Client: The target is ribonuclease H from Bacillota: MKKVEIYTDGACRGNGKENTIGAFGIILMYNGIQKEIKKAFRNTTNNIMELTAVIHALSMLKEPCKVKLYSDSAYVVNAVNQKWLENWQKNGWKNSSKEPVKNKELWENLIKLLKYHDVEFIKVKGHSDNQYNNRCDKLANEAMDELINSNFND

The starting minibinder is: MKVTKYIEFKGKRFKIIVEVDENGIITSISNALVFADGKEIPNELAKAPKEFKKLIKEQLKEFKELIFLI

Computed backbone of the complex, before any changes:
């Protein structure tokens, strides 16, 4: 299997409010060769952006890969590494308060990708010295700025 | 699609840029000298040293592998 490194970061401006803007940044790396991706969205959350970034990045791979995925999202990394996904599949997608788990469809998409690829999730400390995580943050912010500016041209 | 790699050659940092059409065919290969402050100055590959051209050619296999992967 090809060995790929992926860095993702999600961001949201006005998280928890109306008319929010969010984005993700992705760096996909193979043997030091990089592809950068950025995309902005309206009416979203930080957690949705973090999860969507991972799904999008893994979905780009056209064959099974051995992936190291670097994320500063406790939401995504804990769900995988602490087996929350496995527990939710067993209990009918209920959280500790017996309420339906949020973002079930996105989690189901991620589960399919984790069956297809060999993925190791690595927690990155946010606002760290990690240059690729910092670059993903910049890409997300650029995408949000571009979305804001495009409103006056459409 | 655009994919990039940074390399070092004779103590200087260069950014290699490969552009690809929708059919997966490489349409351009370019590079730029990258300074510590982030400035980039395009470098003309045709006039580059033979050793630099060889280094670029050696990278093309890995570029092609990524292009077909994504």
């Amino acid at each position: 299997m090809k060995k790929v490194e992926i860095y993702t970061d999600g961001a949201c401006r006005g998280n928890g409010k109306e008319n929010t803007i969010g984005a993700f940044g992705i760096i996909l790396m193979y043997n030091g060769i990089q592809k950068e991706i950025k995309k902005a969205f309206r009416n979203t959350t930080n957690n949705i952006m973090e999860l969507t970034a991972v799904i999008h990045a893994l979905s780009m791979l056209k064959e099974p890969c051995k992936v190291k995925l670097y994320s500063d999202s406790a939401y995504v990394v804990n769900a995988v590494n602490q087996k929350w996904l496995e527990n939710w599949q067993k209990n009918g997608w209920k959280n500790s308060s017996k309420e339906p788990v949020k973002n079930k469809e996105l989690w189901e998409n991620l589960i399919k990708l984790l069956k297809y690829h060999d993925v190791e999730f690595i927690k990155v400390k946010g606002h760290s010295d990690n240059q690729y995580n910092n670059r993903c943050d910049k890409l997300a912010n650029e995408a949000m700025d571009e979305l804001i500016n495009s409103n006056f041209n459409d | 699609m655009k994919v990039t790699k940074y390399i070092e050659f004779k103590g200087k940092r260069f950014k290699i840029i490969v552009e690809v059409d929708e059919n997966g065919i490489i349409t351009s290969i370019s590079n730029a000298l990258v300074f510590a402050d982030g400035k980039e100055i395009p470098n003309e590959l045709a006039k580059a040293p033979k050793e630099f051209k060889k280094l670029i050619k050696e990278q093309l296999k890995e570029f092609k592998e990524l292009i077909f992967l994504i």

Consultant: Every structure and binding outcome here is a computed prediction, and none is measured in an assay.

Client: For the first step, could you assess whether T4→I makes the binder better or worse?

Consultant: Far worse, by prediction. T4 sits on the binder's first strand, where its backbone hydrogen-bonds to the backbone of target Q34. With isoleucine, no reliable bound arrangement emerges. Isoleucine has the same backbone groups, so that contact alone doesn't explain the loss. The starting design remains the parent, the best design so far and the basis for each comparison.

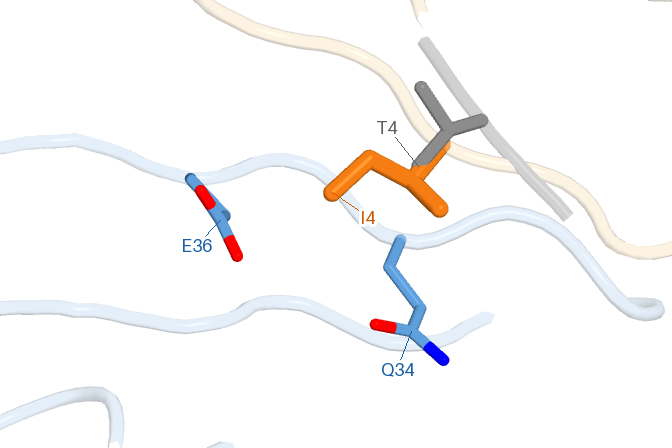
T4→I beside target Q34 and E36, with the old side chain gray, the new one orange and target residues blue. These views use one predicted model apiece and draw its polar contacts as dashes; the discussion ignores those that don't recur across predictions.

Client: Does K2→H + E65→P make it a weaker binder of the target?

Consultant: Yes, it is predicted to be much weaker. Binder K2, on the first strand, only grazes target K35, while E65, in the binder's helix, hydrogen-bonds to target Y30 and rests against it. The variant can't be placed with confidence. Proline lacks a hydrogen-bonding side chain and tends to disrupt helices, so it is a plausible cause, but this step doesn't separate the edits.

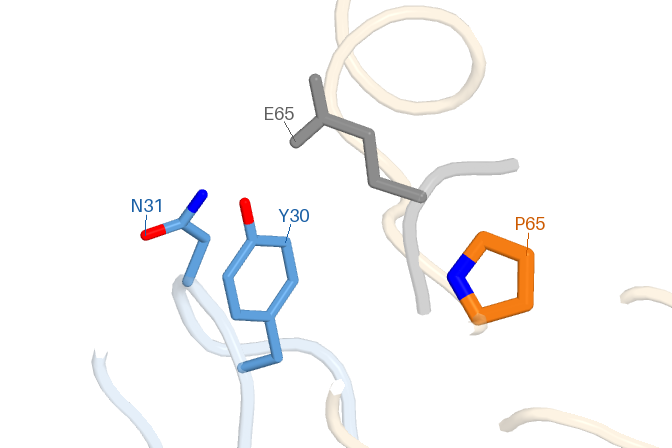
E65→P near target Y30 and N31, with the variant laid onto the parent's pose.

Client: Categorise F68→V: affinity-enhancing, affinity-reducing or affinity-neutral.

Consultant: Strongly affinity-reducing, as modelled. F68 is in the binder's helix and makes only glancing contact with target K62, yet the valine variant has no dependable pose. The contacts don't account for this. Valine branches close to the backbone and generally suits helices poorly, which may matter here.

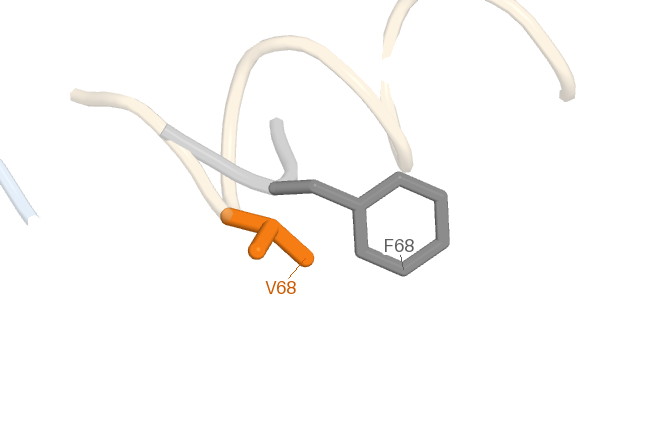
F68→V, with no target residue close enough to be drawn.

Client: Is the binder better or worse with K2→G?

Consultant: Neither; predicted binding stays comparable, and the parent is kept. In place of lysine's light touch on target K35, glycine makes a backbone hydrogen bond to it. Elsewhere, the backbone of binder I70 loses its hydrogen bond to target K62. The binder's lysine side chain seems dispensable.

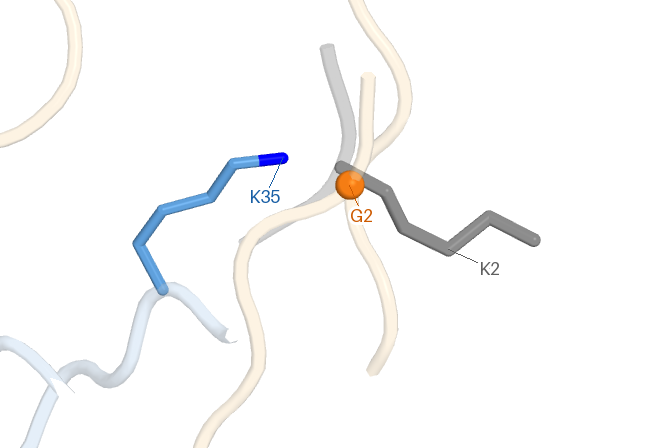
K2→G beside target K35.

Client: Does E65→D weaken binding?

Consultant: Yes, greatly, in the prediction. The parent's glutamate lies against target Y30 and hydrogen-bonds to it, whereas the variant's placement is uncertain. Aspartate keeps the charge but is one carbon shorter, which suggests that reach matters at this helix position.

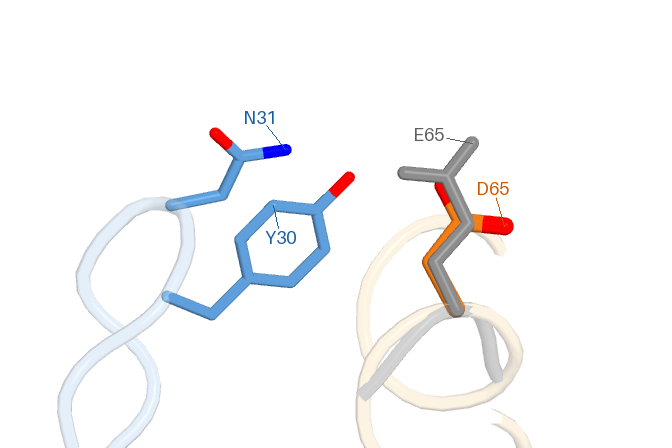
E65→D near target Y30 and N31.

Client: How would you categorise the effect of K2→E on affinity?

Consultant: Affinity-enhancing, by prediction, and this becomes the parent. Binder E2 makes a backbone hydrogen bond to target K35, which lysine only brushed, and binder I70 loses its backbone bond to target K62. Glycine does both without benefit, so the explanation probably lies elsewhere. Here binder E62 also gains a hydrogen bond to target N31. A negative charge may suit the neighbourhood of target K35 too, though no salt bridge appears.

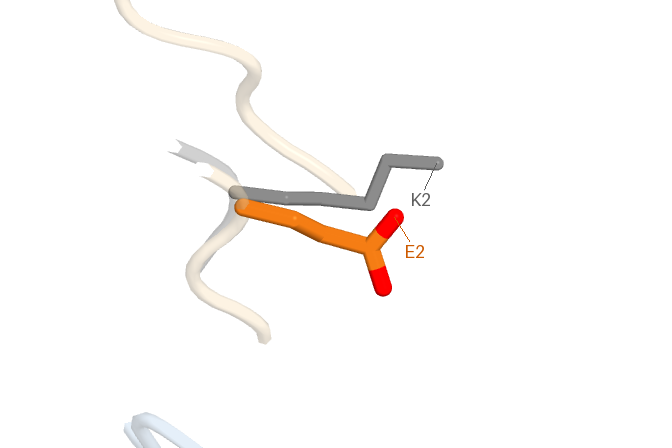
K2→E, with no target residue near enough to be drawn.

Client: Could you assess whether I70→W makes this parent better or worse?

Consultant: Its computed binding is far worse. I70, the binder's last residue, lies just past the helix against target L28, K35 and M60. Tryptophan keeps L28 and K35 but trades M60 for target M29 and Y30. Nearby contacts shift: binder I67 gains a backbone hydrogen bond to target K62, while binder E62 loses its bond to target N31. The large ring probably can't fit without disturbing the helix's seating.

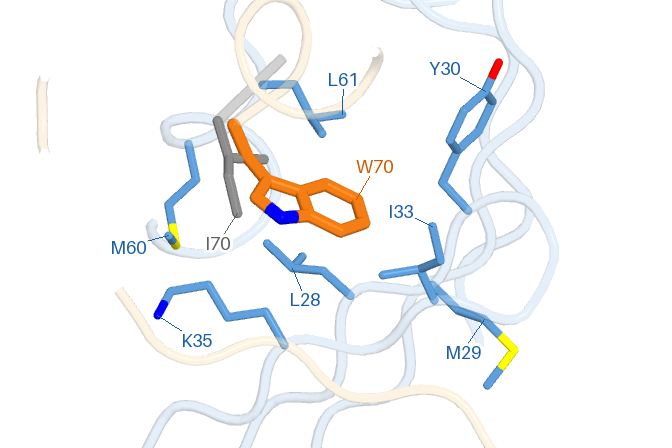
I70→W among target L28, M29, Y30, K35 and M60.

Client: Does L69→V make it a weaker binder?

Consultant: Yes, it is expected to be much weaker. L69, at the end of the binder's helix, nestles among target K2, L61, E63 and C65, and shares a backbone hydrogen bond with target K62. Valine keeps that bond but packs only against target K2 and Y30. Binder K5 and E62 also lose their hydrogen bonds to target N31. Valine appears too short to fill leucine's place.

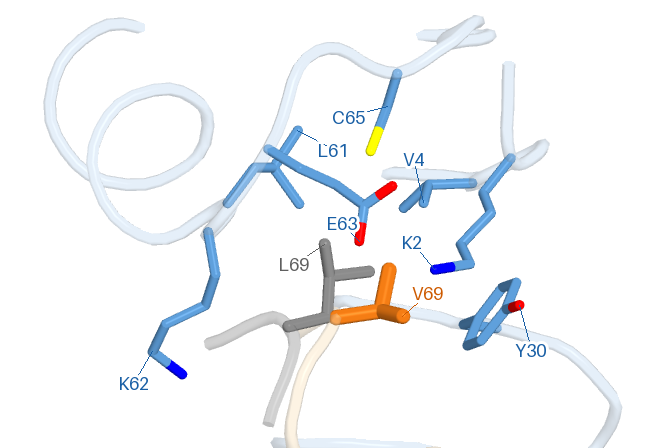
L69→V among target K2, Y30, L61, K62, E63 and C65.

Client: Categorise L69→F: does it enhance affinity, reduce it or leave it alone?

Consultant: It sharply reduces predicted affinity. Leucine's fit among target K2, L61, E63 and C65 gives way to a complex too uncertain to interpret. Phenylalanine is also hydrophobic, but larger and flat. Together with valine, it suggests that this site selects for shape as well as greasiness.

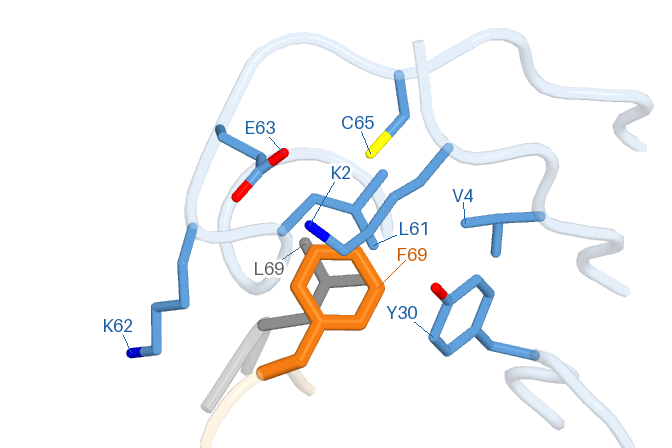
L69→F near target K2, V4, L61, K62, E63 and C65.

Client: On the parent carrying E2, does E65→D give a better or a worse binder?

Consultant: A worse one, as predicted. This time there is a pose to read: aspartate still rests on target Y30 but lacks glutamate's hydrogen bond to it. Binder E62 also loses its bond to target N31 and picks up contact with target I33. This supports the inference that the longer side chain is needed to bond with the tyrosine.

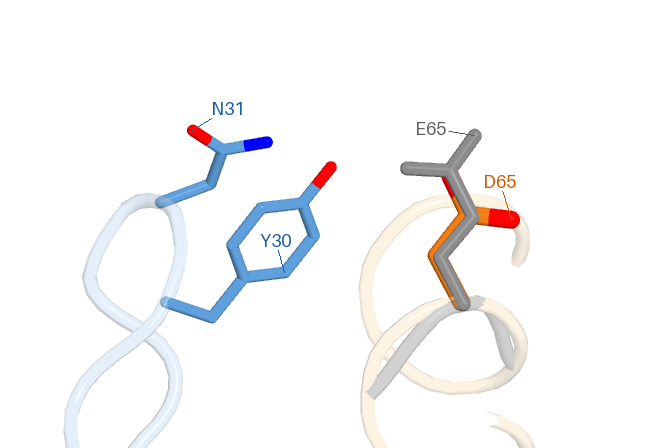
E65→D beside target Y30 and N31.

Client: Does Y6→Q + F68→R weaken binding?

Consultant: No, modelled binding is stronger, and both edits pass into the parent. On the binder's first strand, Y6 leans on target Q34, whereas glutamine has no lasting contact with the target. In the helix, arginine only skims target K62, as phenylalanine does. The contacts don't explain the gain, and neither edit can be credited alone. Polar side chains may simply suit these peripheral positions better than aromatic rings.

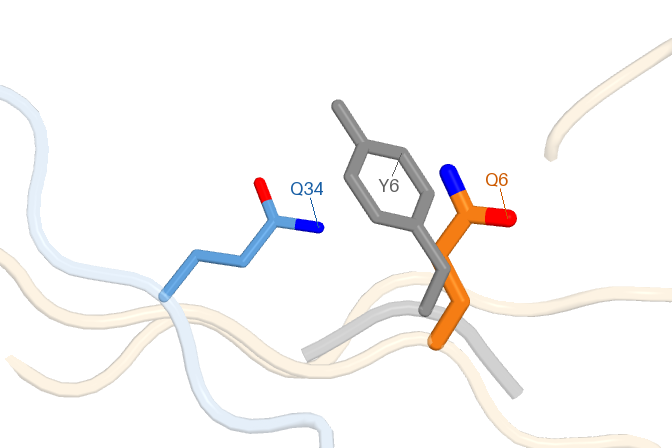
Y6→Q beside target Q34.

Client: Is L66→F affinity-enhancing, affinity-reducing or affinity-neutral?

Consultant: Affinity-enhancing in the prediction, so it joins the parent. From the binder's helix, leucine touches target Y30 and I33. Phenylalanine keeps both and extends to target L28, Q34 and K35. Its broad ring probably covers the face of these target strands more fully. That seems to outweigh the packing lost between binder E65 and target Y30, and between binder I70 and target L28 and M60.

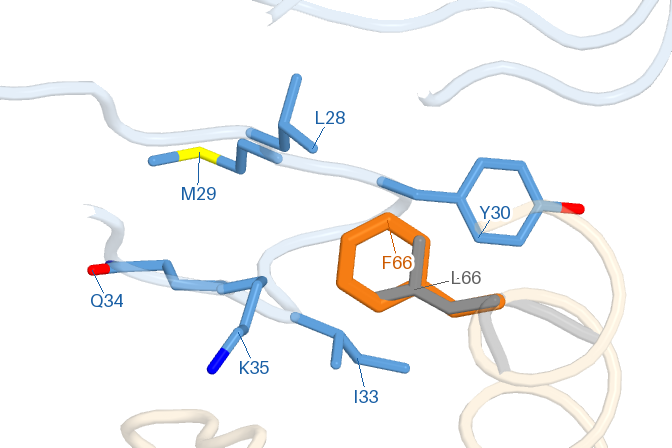
L66→F against target L28, Y30, I33, Q34 and K35.

Client: Would you judge the binder better or worse with F63→D?

Consultant: Far worse, going by the prediction. F63, in the binder's helix, lies against target I33. Aspartate hardly reaches it, and binder E62 loses its hydrogen bond to target N31. A short, charged side chain is probably a poor partner for isoleucine's hydrocarbon surface.

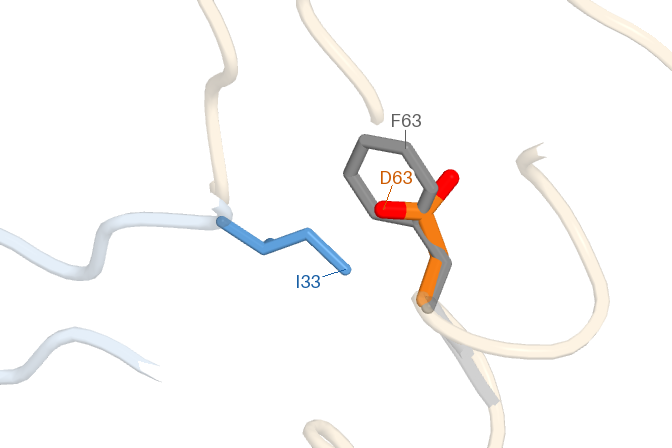
F63→D beside target I33.

Client: Does F63→L make it a weaker binder?

Consultant: Yes, computed binding is weaker, though the drop is smaller than with aspartate. Leucine still packs against target I33, so the contacts show no obvious cause. My inference is that hydrophobic character preserves part of the benefit, while the larger ring fits better.

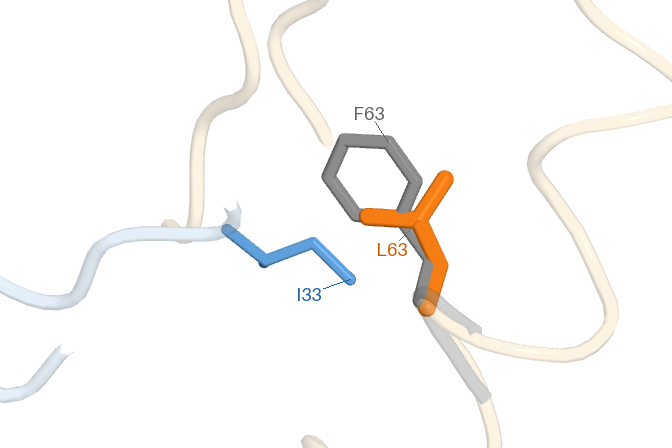
F63→L beside target I33.

Client: Which affinity category does L69→W fall into?

Consultant: Affinity-reducing, by a large predicted margin. Tryptophan retains leucine's backbone bond to target K62 and its contacts with target K2, L61 and C65, exchanging target E63 for V4 and Y30. Binder E65 swaps its hydrogen bond to target Y30 for a salt bridge with target K2. Binder I70 regains its backbone bond to target K62, but binder E62 comes away from target N31. Despite the new contacts, the bulk probably pushes the helix out of its preferred position.

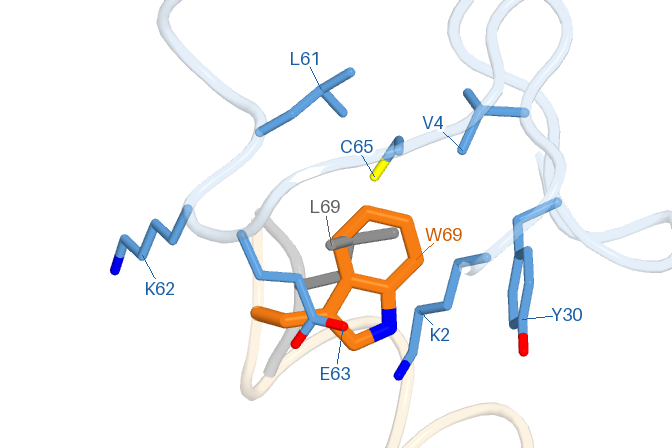
L69→W among target K2, V4, Y30, L61, K62 and C65.

Client: Could you assess whether E62→N + I70→F makes a better or a worse binder?

Consultant: A worse binder, as modelled. In the binder's helix, E62 touches and hydrogen-bonds to target N31, while asparagine merely brushes target I33. At the binder's tip, isoleucine rests on target K35, whereas phenylalanine lies among target V4, L28, M60 and L61. Binder L69 also loses target C65. The new hydrophobic contacts apparently don't repay the losses, but either edit could be responsible.

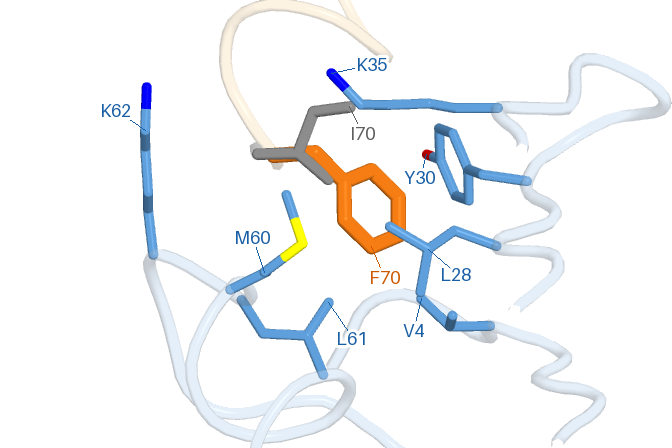
I70→F among target V4, L28, K35, M60 and L61.

Client: Does I70→M weaken binding?

Consultant: Yes, it is predicted to. Methionine leaves isoleucine's partner, target K35, for target L28 and L61. Binder F66 gains contact with target M29 and binder L69 with target Y30, but binder E62 loses its hold on target N31. As with tryptophan, changing the tip seems to unsettle contacts further along the helix.

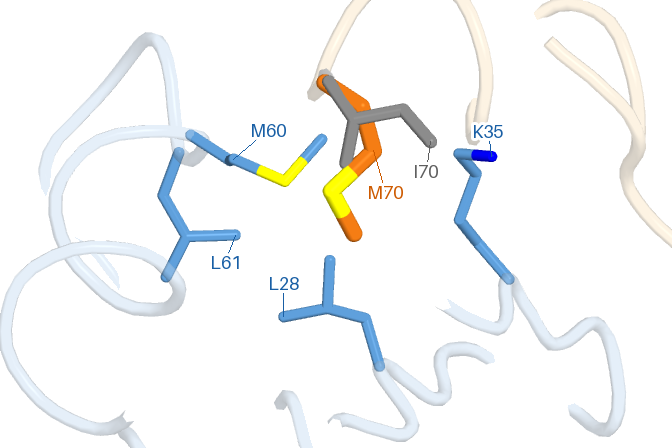
I70→M near target L28, K35, M60 and L61.

Client: Categorise K5→E: enhancing, reducing or neutral.

Consultant: It reduces predicted affinity. K5, on the binder's first strand, hydrogen-bonds to the backbone of target N31 and lies along target G32 and I33. Glutamate keeps only I33, and binder E62 stops packing against target N31. Lysine can donate a hydrogen bond to a backbone carbonyl and charged glutamate cannot, which probably explains the difference.

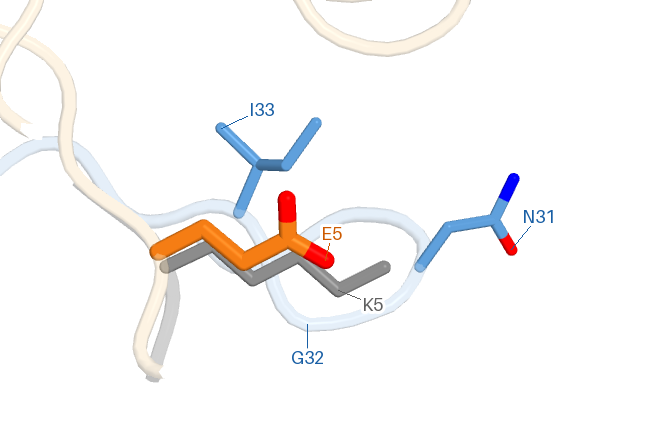
K5→E beside target N31, G32 and I33.

Client: Which design is best overall?

Consultant: The one carrying K2→E + Y6→Q + L66→F + F68→R. It is predicted to bind far better than the start, with a confidently modelled interface. Its sequence is: MEVTKQIEFKGKRFKIIVEVDENGIITSISNALVFADGKEIPNELAKAPKEFKKLIKEQLKEFKEFIRLI

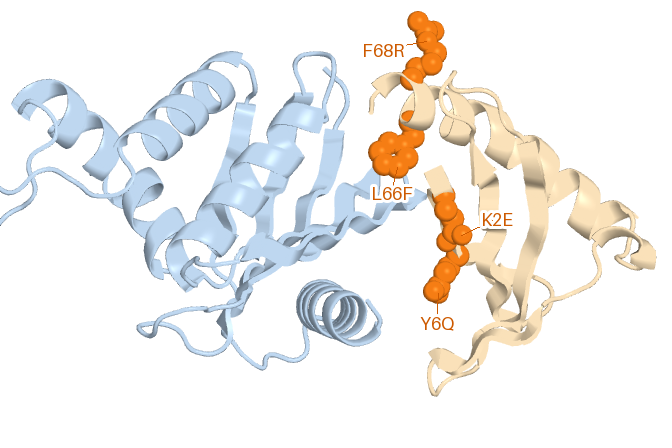
The whole final complex, with the target pale blue, the binder pale orange and side chains that differ from the start as orange spheres.

Client: What does this target want from a binder?

Consultant: The predictions favor a strand and a helix working together around target L28 to K35. On the binder's strand, M1 and V3 rest on target K35, T4 pairs its backbone with target Q34, and K5 bonds to the backbone of target N31. Threonine is preferred to isoleucine at binder position 4, lysine to glutamate at 5, and glutamate to lysine at 2. Glutamine at 6 and arginine at 68 are favored as a pair.

On the helix, they favor phenylalanine at 63 and 66 to cover target I33 and its neighbours, and glutamate at 62 and 65 to hydrogen-bond to target N31 and Y30, though position 62 is never changed alone. Leucine fits best at 69, against target L61 and C65, followed by isoleucine at 70.

They disfavor a short acidic residue at binder position 63, a shortened side chain at 65, valine at 68, smaller or aromatic replacements at 69, and longer or bulkier ones at 70. Added bulk is predicted to pay at 66, but at the binder's tip it seems to disturb more than it gains.